# An antibody Fv against a bacterial YolD-like protein

The starting design is an antibody Fv that sits across a helix, several strands and the adjoining loops of its target, a bacterial YolD-like family protein. All structures and outcomes here are computed predictions, untested by experiment.

Target: MERPVLSEEQFAEFEFVISSAVSEDMPLFFELYDDGFIREVSGRVVYVDHLRKEFRVKDNRGDTNFVKFADILNVKNAPSG

Starting design: VH: QVQLQESGPGLVAPSQSLSITCTVSGFSLTDYIVNWVRQPPGKGLEWLGMIFDDGSTDYNSALKSRLSISKDNSKSQVFLKMNSLHTDDTARYYCARLLLIFLRYWGQGTTVTVSS VL: DIVLTQSPASLSASVGETVTITCRASGNIDNILAWYQQKQGKSPQLLVYYAKILEDGVPSRFSGSGSGTQYSLKINSLQPDDFGSYYCQHEYDGTITFGGGTKLEIK

Backbone model:
């Protein structure tokens, strides 16, 4: 698939969802563009690197995932677990 | 519930080293980032450094040559070491847990006096 | 590194007054800014993050505003519990920087 172009409104929605989940220490579910495919990451945001434009996301296995801002296609509150 | 508690020596002589322990509960150090901040009497807050979930560290560049932050994940302890103390290092020392890039949970702090 | 300059350094005000404290950054910080309250003898407490978002439990009489290099914390209808010191804070490339603080005293 080609990289979808997201609107400013969609990015504002993502910022709101991320901010709310972090405020409540709740996990998020990300859909990411990955070289023509959709990759999924679920976990808690533990750090934001504004220089590298990425989130550090810790999943429930304890593994660290780096989520680039530009790769986010969608984000929502993760299901429990 | 999230708690952080600092423990330090109280009084230390100049030129000696400072060691402070932050004991945490309610969360795992493998999952969160802890910062050190100090406050000289009557003065503002000064960030010292942080230790990431993976054990990597960032330091205040002005103090980096004298600072070391480490942790023991199994004991839920974060350690601050500062060498070559001056009287200007007299301060209340805090540990705090990061929320994104802001400090949501703070310990009560421990006062360290550097005096002959 | 970004330098944060708070003004005023100290301020006297009465209960019921509205006050505004400012934080000026040496370069654009894109709303990456927090405000903290520190009551006498206590630890700092997060009030506002990302310039405008109130931490849970913070009274709505507190509000953050600003953009670019100019940011403000406004406290409407001051209460006795609001007196203390206020700090702004920014993060850049793994480095946290605080403003110099504003001491808010009862008149």
């Amino acid at each position: 698939m080609e990289r979808p172009v997201l609107s400013e409104e969609q990015f504002a929605e993502f910022e709101f969802v991320i901010s709310s989940a972090v405020s409540e220490d709740m996990p998020l579910f990300f859909e990411l563009y990955d070289d023509g495919f959709i990759r999924e990451v679920s976990g808690r945001v533990v750090y934001v690197d504004h220089l590298r434009k990425e989130f550090r996301v810790k999943d429930n296995r304890g593994d660290t995932n780096f989520v680039k801002f530009a790769d986010i296609l969608n984000v929502k509150n993760a299901p429990s677990g | 519930q999230v708690q952080l508690q600092e423990s330090g020596p109280g009084l230390v002589a100049p030129s000696q080293s400072l060691s402070i322990t932050c004991t945490v509960s309610g969360f795992s150090l493998t999952d969160y980032i802890v910062n050190w901040v100090r406050q000289p009497p009557g003065k503002g807050l000064e960030w010292l450094g942080m230790i990431f979930d993976d054990g990597s560290t960032d330091y205040n560049s002005a103090l980096k040559s004298r600072l070391s932050i480490s942790k023991d994940n199994s004991k839920s302890q974060v350690f601050l070491k500062m060498n070559s103390l001056h009287t200007d290092d007299t301060a209340r020392y805090y540990c705090a847990r990061l929320l994104l890039i802001f400090l949501r949970y703070w310990g009560q702090g421990t006062t360290v006096t550097v005096s002959s | 590194d970004i330098v944060l300059t708070q003004s005023p350094a100290s301020l006297s005000a009465s209960v019921g007054e509205t006050v505004t404290i400012t934080c000026r950054a040496s370069g654009n910080i894109d709303n990456i800014l927090a405000w903290y309250q520190q009551k006498q003898g206590k630890s700092p407490q997060l009030l506002v993050y990302y310039a405008k978002i109130l931490e849970d439990g913070v009274p709505s009489r507190f509000s953050g505003s600003g953009s670019g290099t100019q940011y403000s914390l406004k406290i409407n209808s001051l209460q006795p519990d609001d007196f203390g010191s206020y700090y702004c804070q920014h993060e850049y490339d793994g480095t946290i920087t605080f403003g110099g603080g504003t001491k808010l005293e009862i008149k």

Numbering is sequential along each chain, not by an antibody scheme. Binder residues are marked VH or VL; unmarked residues are the target's.

At the centre, VH Leu99 and VH Leu100 rest on Val22 of the helix, while VH Ile33, VH Phe52, VH Leu98 and VH Ile101 surround Tyr47. On one flank, VH Asp53 and VH Asp54 face a basic patch formed by Arg56 and Lys58. On the other, VL meets His50, Leu51 and Arg52. Each round makes replacements in the working design, meaning the best so far, and is judged against it.

## The central loop and its flanks

Round 1. Is it true that VH p.Leu100Phe + VH p.Arg104Leu binds more poorly than the working design?

Prediction: Yes, it does. VH Phe100 keeps the leucine's contacts with Val22, Val45 and Val48 and also reaches Ile18 and Phe55. VH Leu104 loses the arginine's hydrogen bond to the Ser23 backbone and only grazes that residue. Either the lost bond or the bulkier ring may outweigh the added packing.

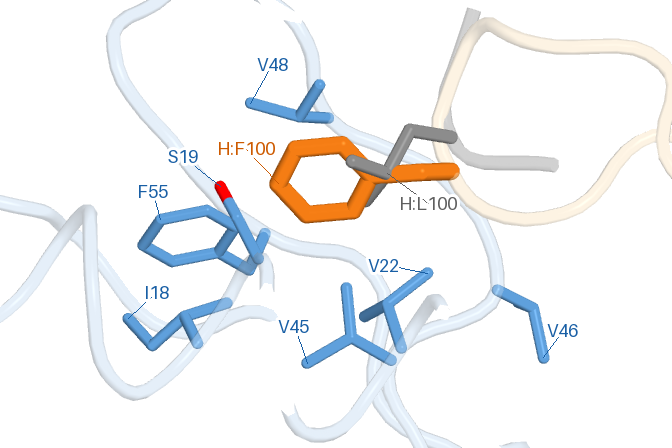
VH p.Leu100Phe near Ile18, Val22, Val48 and Phe55, with the old side chain gray, the new one orange and target residues blue. Only one of the repeated predictions is pictured each time, with dashes for its possible hydrogen bonds; the text counts only contacts that most of the models share.

Round 2. Briefly, what does VH p.Ile101Ser + VL p.Ile53Phe + VL p.Glu91Leu do to binding?

Prediction: Impairs it. VH Ser101 trades packing against Tyr47 and Val48 for a hydrogen bond to His50. VL Leu91 touches Tyr47 but cannot hydrogen-bond to it as the glutamate does, and VL residue 53 only brushes Ser19 either way. VL Tyr50 also lets go of His50, and VL Asp93 of Arg52, suggesting that the disturbance spreads.

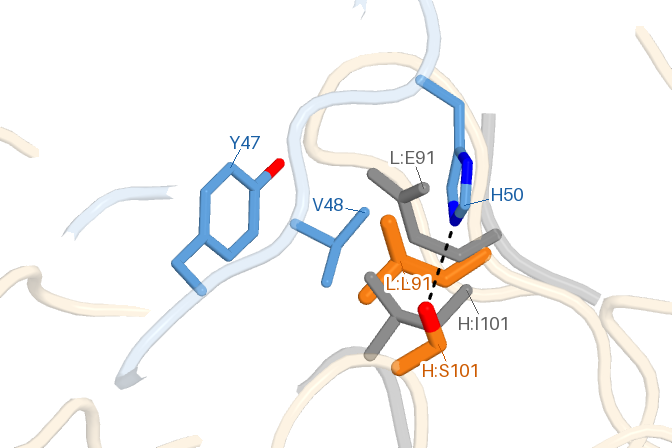
VH p.Ile101Ser + VL p.Glu91Leu beside Tyr47, Val48 and His50.

Round 3. Is VH p.Asp53Tyr + VL p.Tyr50Arg better, worse or the same for binding?

Prediction: Far worse, with no reliable bound arrangement. In the working design, VH Asp53 forms salt bridges with Arg56 and Lys58 and a hydrogen bond with Thr64, while VL Tyr50 lies against His50 and hydrogen-bonds to it. Replacing both plausibly removes an anchor from each flank.

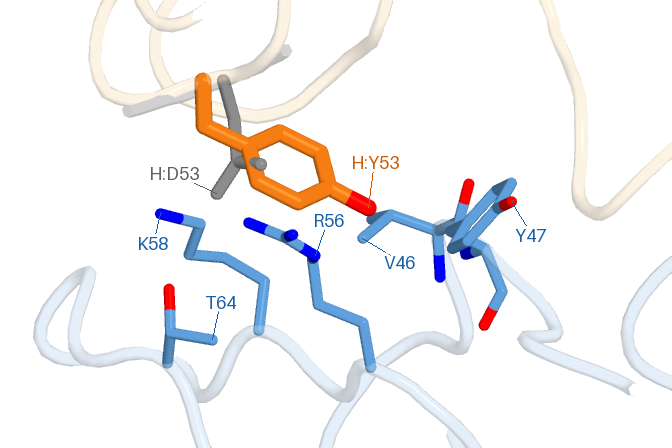
VH p.Asp53Tyr, laid onto the working design's pose, near Arg56, Lys58 and Thr64.

Round 4. Is VH p.Phe52Met + VL p.Ile32Leu likely to harm binding?

Prediction: Yes, likely harmful. The VH Phe52 ring lies against Tyr47 and Arg56, whereas methionine only skims Arg56. VL Leu32 keeps the contact with His50, and VH Ile101 shifts from Tyr47 to His50. Losing the ring is the likelier cause, since a flat aromatic face suits both tyrosine and arginine.

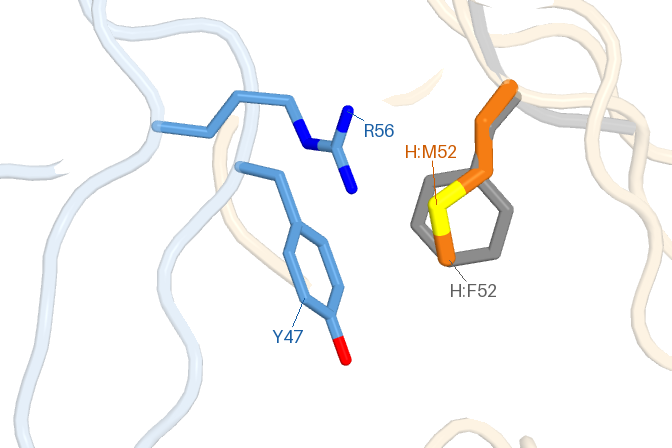
VH p.Phe52Met beside Tyr47 and Arg56.

## The helix and the rim

Round 5. A colleague expects VH p.Tyr32Arg + VH p.Arg104Leu + VL p.Ile32Ser to weaken binding. Does it?

Prediction: Yes, binding weakens. VH Arg32 replaces a hydrogen bond to Asp25 with a salt bridge and bonds to the Val45 backbone, but brings its positive charge close to Arg44. VH Leu104 touches Ser23 without the backbone bond, and VL Ser32 loses most of the contact with His50. Repulsion and these losses may together cancel the gains.

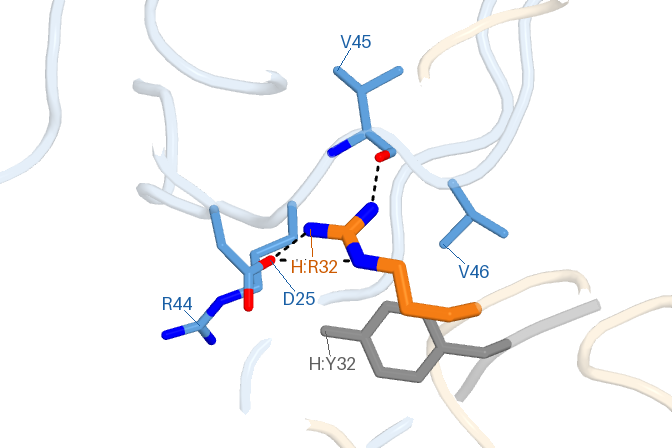
VH p.Tyr32Arg near Asp25, Arg44 and Val45.

Round 6. In brief, how does VH p.Arg97Lys + VH p.Leu99Phe affect binding?

Prediction: Improves it, and both replacements enter the working design. VH Phe99 covers Ser23 as well as Val22, and VH Tyr32 gains contact with Val46. VH residue 97 goes from grazing Asp25 to having no steady partner, so broader coverage of the helix is the more plausible source of the gain.

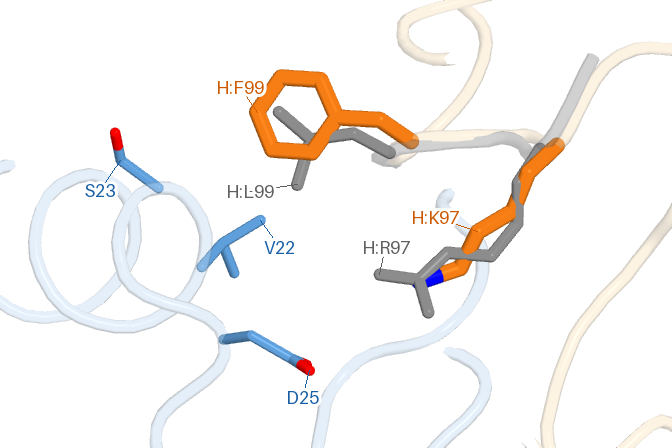
VH p.Arg97Lys + VH p.Leu99Phe near Val22, Ser23 and Asp25.

Round 7. Does VH p.Lys97Arg + VL p.Ile53Arg + VL p.Gly94His bind better than the working design, worse or the same?

Prediction: Better, and all three are carried forward. The restored VH Arg97 now forms a salt bridge with Asp25. Where isoleucine has no steady contact, VL Arg53 pairs with Glu15 and hydrogen-bonds to Ser19. VL His94 sets a ring against Tyr47, which glycine hardly reaches. Matched charges and extra packing could each contribute.

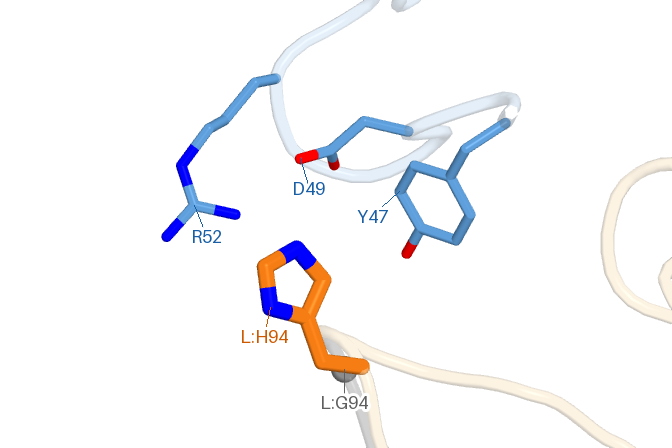
VL p.Gly94His near Tyr47, Asp49 and Arg52.

Round 8. Is VL p.Arg53Phe + VL p.Asp93Leu likely to be harmful to binding?

Prediction: Yes, likely very harmful. VL Phe53 loses the links to Glu15 and Ser19, and VL Leu93 stays against Leu51 but cannot pair with Arg52. The bridge from VH Arg97 to Asp25 also disappears. New hydrogen bonds elsewhere do not compensate, which suggests that the rim needs complementary charges.

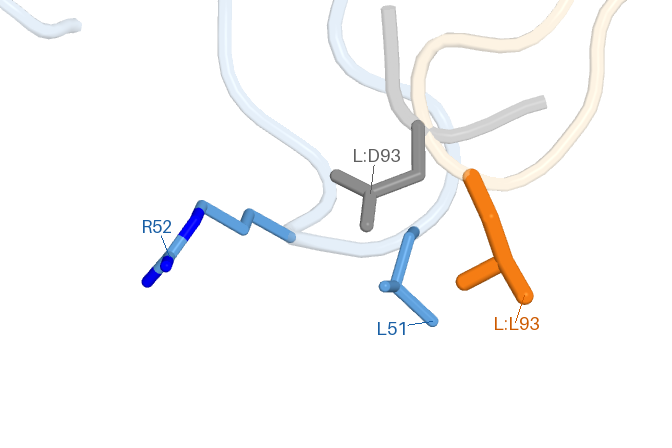
VL p.Asp93Leu beside Leu51 and Arg52.

## The strand face and the valine patch

Round 9. Is it true that VH p.Phe52Leu + VH p.Asp53Pro + VL p.Tyr49Trp binds less well than the working design?

Prediction: Yes, far less well, and the Fv cannot be placed with confidence. The replacements remove the ring facing Tyr47 and Arg56 and the acid pairing with Arg56 and Lys58; proline may also distort the loop. VL Tyr49, a framework residue, only brushes Ser23 beforehand, and the part played by its replacement is unclear.

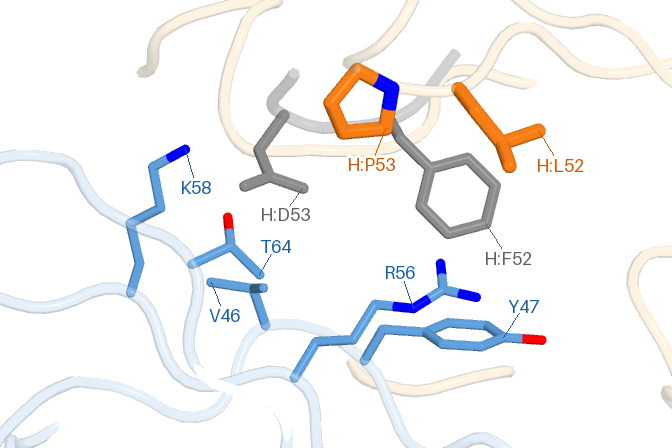
VH p.Phe52Leu + VH p.Asp53Pro near Tyr47, Arg56 and Lys58.

Round 10. Briefly: VH p.Asp53Tyr + VH p.Leu100Phe + VL p.Arg53Thr and binding?

Prediction: Impairs it greatly, leaving no dependable structure of the complex. The variant lacks the charged partners for Arg56 and Lys58 at VH residue 53 and for Glu15 at VL residue 53, and enlarges the side chain that meets Val22 and Val48. Lost salt bridges are a reasonable explanation, though the ring may contribute.

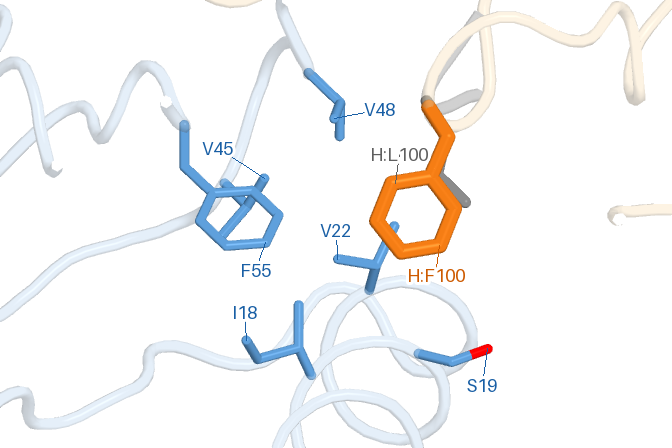
VH p.Leu100Phe near Ile18, Val22, Val45 and Val48.

Round 11. Is binding better, worse or the same with VH p.Phe52Glu + VH p.Phe99Leu?

Prediction: Worse. VH Glu52 gives up the ring's packing against Tyr47 and Arg56 for a salt bridge with Arg56. VH Asp54 loses its own bridge to that arginine, so one acid seems merely to displace another. VH Leu99 keeps Val22 but no longer covers Ser23.

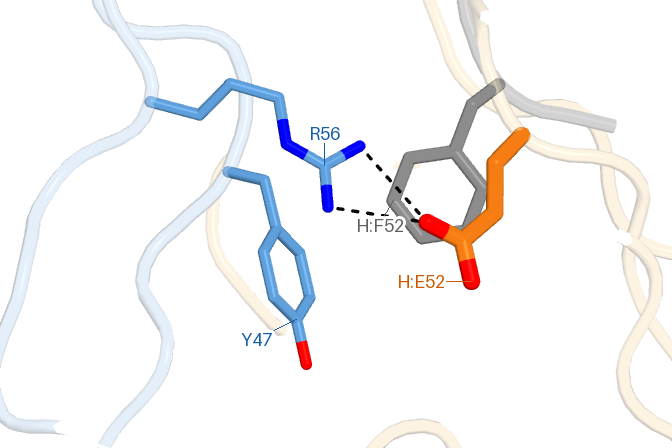
VH p.Phe52Glu beside Tyr47 and Arg56.

Round 12. Is binding likely to suffer from VH p.Leu100Arg + VL p.Tyr50Phe?

Prediction: Yes, severely, and no convincing bound pose emerges. Arginine brings a charge to where leucine nestles against Val22 and Val48, probably a costly place to bury one. VL Phe50 retains a ring but lacks the hydroxyl for hydrogen bonding to His50. The two effects cannot be separated.

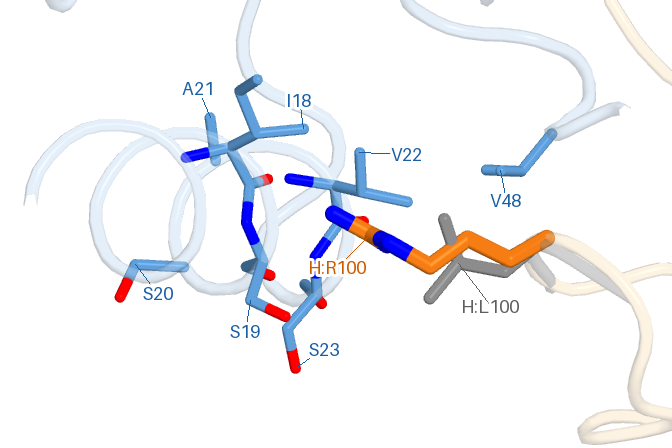
VH p.Leu100Arg, laid onto the working design's pose, near Ile18, Ser19, Val22 and Val48.

Round 13. A colleague thinks VH p.Asp53Trp + VL p.Tyr50Glu binds more poorly. Is that so?

Prediction: Yes, much more poorly, and its position on the target is uncertain. VH Trp53 cannot supply the salt bridges to Arg56 and Lys58, and VL Glu50 has no ring to lay against His50. Different residues at these positions fare similarly in round 3, suggesting that what is removed matters most.

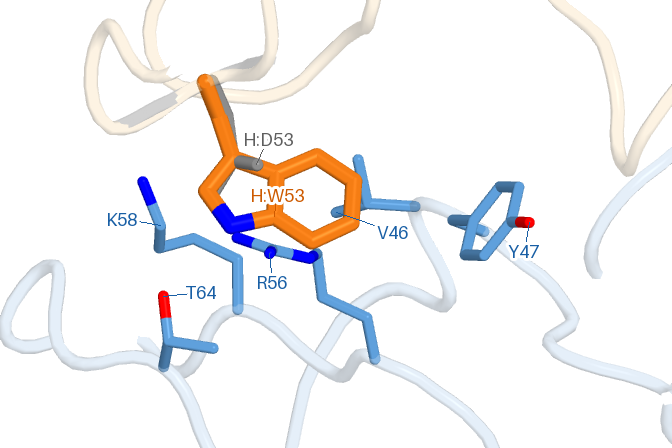
VH p.Asp53Trp, laid onto the working design's pose, near Val46, Arg56 and Lys58.

Round 14. In short, what does VH p.Phe99Ser + VH p.Leu100Pro + VL p.Tyr50Val do to binding?

Prediction: Impairs it sharply. VH Ser99 leaves Ser23 and scarcely reaches Val22, while VL Val50 loses His50. VH Pro100 touches Val22, Val45, Val46 and Tyr47 but no longer Val48, and may reshape the loop. VH Ile101 also parts from Tyr47, and VL Arg53 loses its bridge to Glu15.

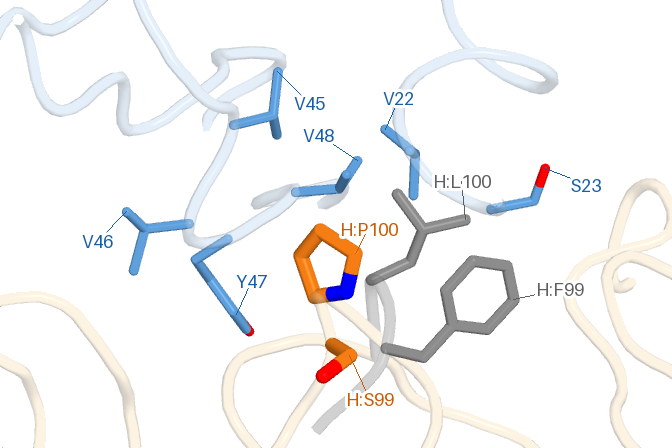
VH p.Phe99Ser + VH p.Leu100Pro near Val22, Ser23 and Val45 through Val48.

Round 15. Is VH p.Asp31Phe + VH p.Leu100Gly better than the working design, worse or the same?

Prediction: Far worse. VH Phe31 settles against Lys58 and Gly62, where the aspartate only skims Val46 and Lys58. Glycine, however, has no side chain to fill the leucine's place against Val22 and Val48, and the bridge from VL Arg53 to Glu15 is lost. A hollow, looser centre probably costs more than the edge gains.

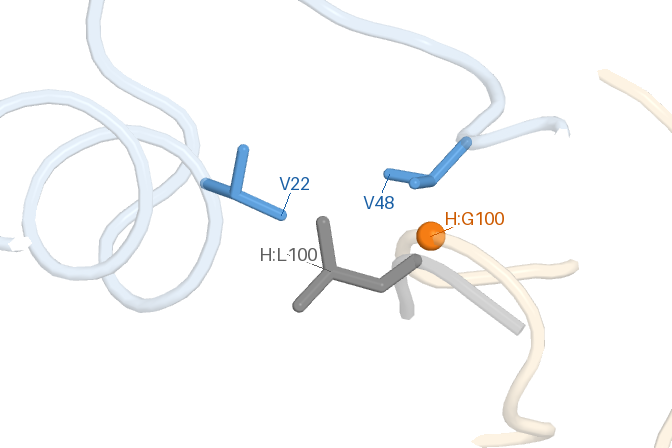
VH p.Leu100Gly beside Val22 and Val48.

Round 16. Is VH p.Ile33Val + VH p.Phe52Trp likely to harm binding?

Prediction: No, likely beneficial, and both are kept. VH Trp52 meets Tyr47 and Arg56 as phenylalanine does, but with a broader ring. VH Val33 gives up the isoleucine's packing against Val46 and Tyr47, perhaps making room for it. Nearby, VH Asp31 gains contact with Arg44, and VH Tyr32 loses its hydrogen bond to Asp25. Neither replacement is tested alone, so the credit belongs to the pair.

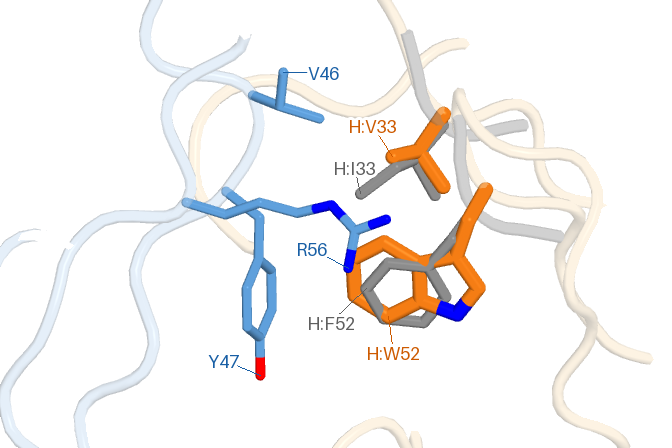
VH p.Ile33Val + VH p.Phe52Trp near Val46, Tyr47 and Arg56.

## The whole interface

The round 16 design is the best overall, predicted to bind far better than the start, with a confidently modelled interface. It carries VH p.Ile33Val + VH p.Phe52Trp + VH p.Leu99Phe + VL p.Ile53Arg + VL p.Gly94His.

Final design: VH: QVQLQESGPGLVAPSQSLSITCTVSGFSLTDYVVNWVRQPPGKGLEWLGMIWDDGSTDYNSALKSRLSISKDNSKSQVFLKMNSLHTDDTARYYCARLFLIFLRYWGQGTTVTVSS VL: DIVLTQSPASLSASVGETVTITCRASGNIDNILAWYQQKQGKSPQLLVYYAKRLEDGVPSRFSGSGSGTQYSLKINSLQPDDFGSYYCQHEYDHTITFGGGTKLEIK

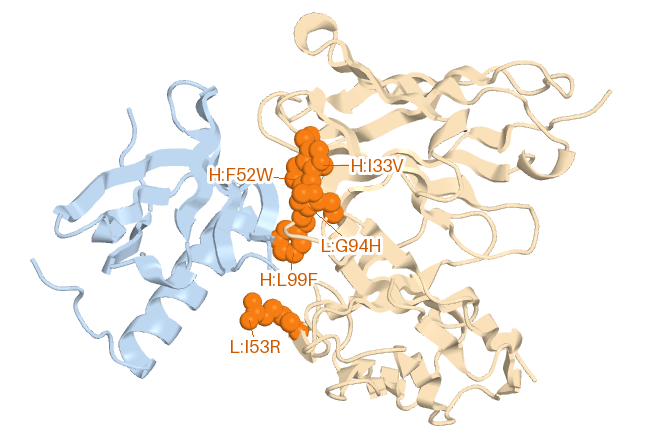
The final complex, with the target pale blue, the binder pale orange and side chains that differ from the start as orange spheres.

Because replacements always come in groups, the preference at each position is an inference. At the centre, the predictions favor a well-fitted nonpolar surface: VH Leu100 against Val22 and Val48, VH Phe99 over Val22 and Ser23, and VH Leu98 and VH Ile101 against Tyr47. That tyrosine also appears to welcome rings, namely VL His94 and VH Trp52, the latter paired with the small VH Val33.

Around this core, they favor opposite charges: VH Asp53 and VH Asp54 at the patch of Arg56 and Lys58, VL Asp93 at Arg52, VH Arg97 at Asp25 and VL Arg53 at Glu15. They also favor keeping the hydrogen bonds from VL Tyr50 to His50, VL Glu91 to Tyr47 and VH Arg104 to the Ser23 backbone.

The predictions argue against removing the acid at VH 53, the aromatic ring at VH 52 or the tyrosine at VL 50, and against swapping rim charges for nonpolar groups. At VH 100, every variant with phenylalanine, arginine, proline or glycine is predicted to bind worse, even where the new residue touches more of the target.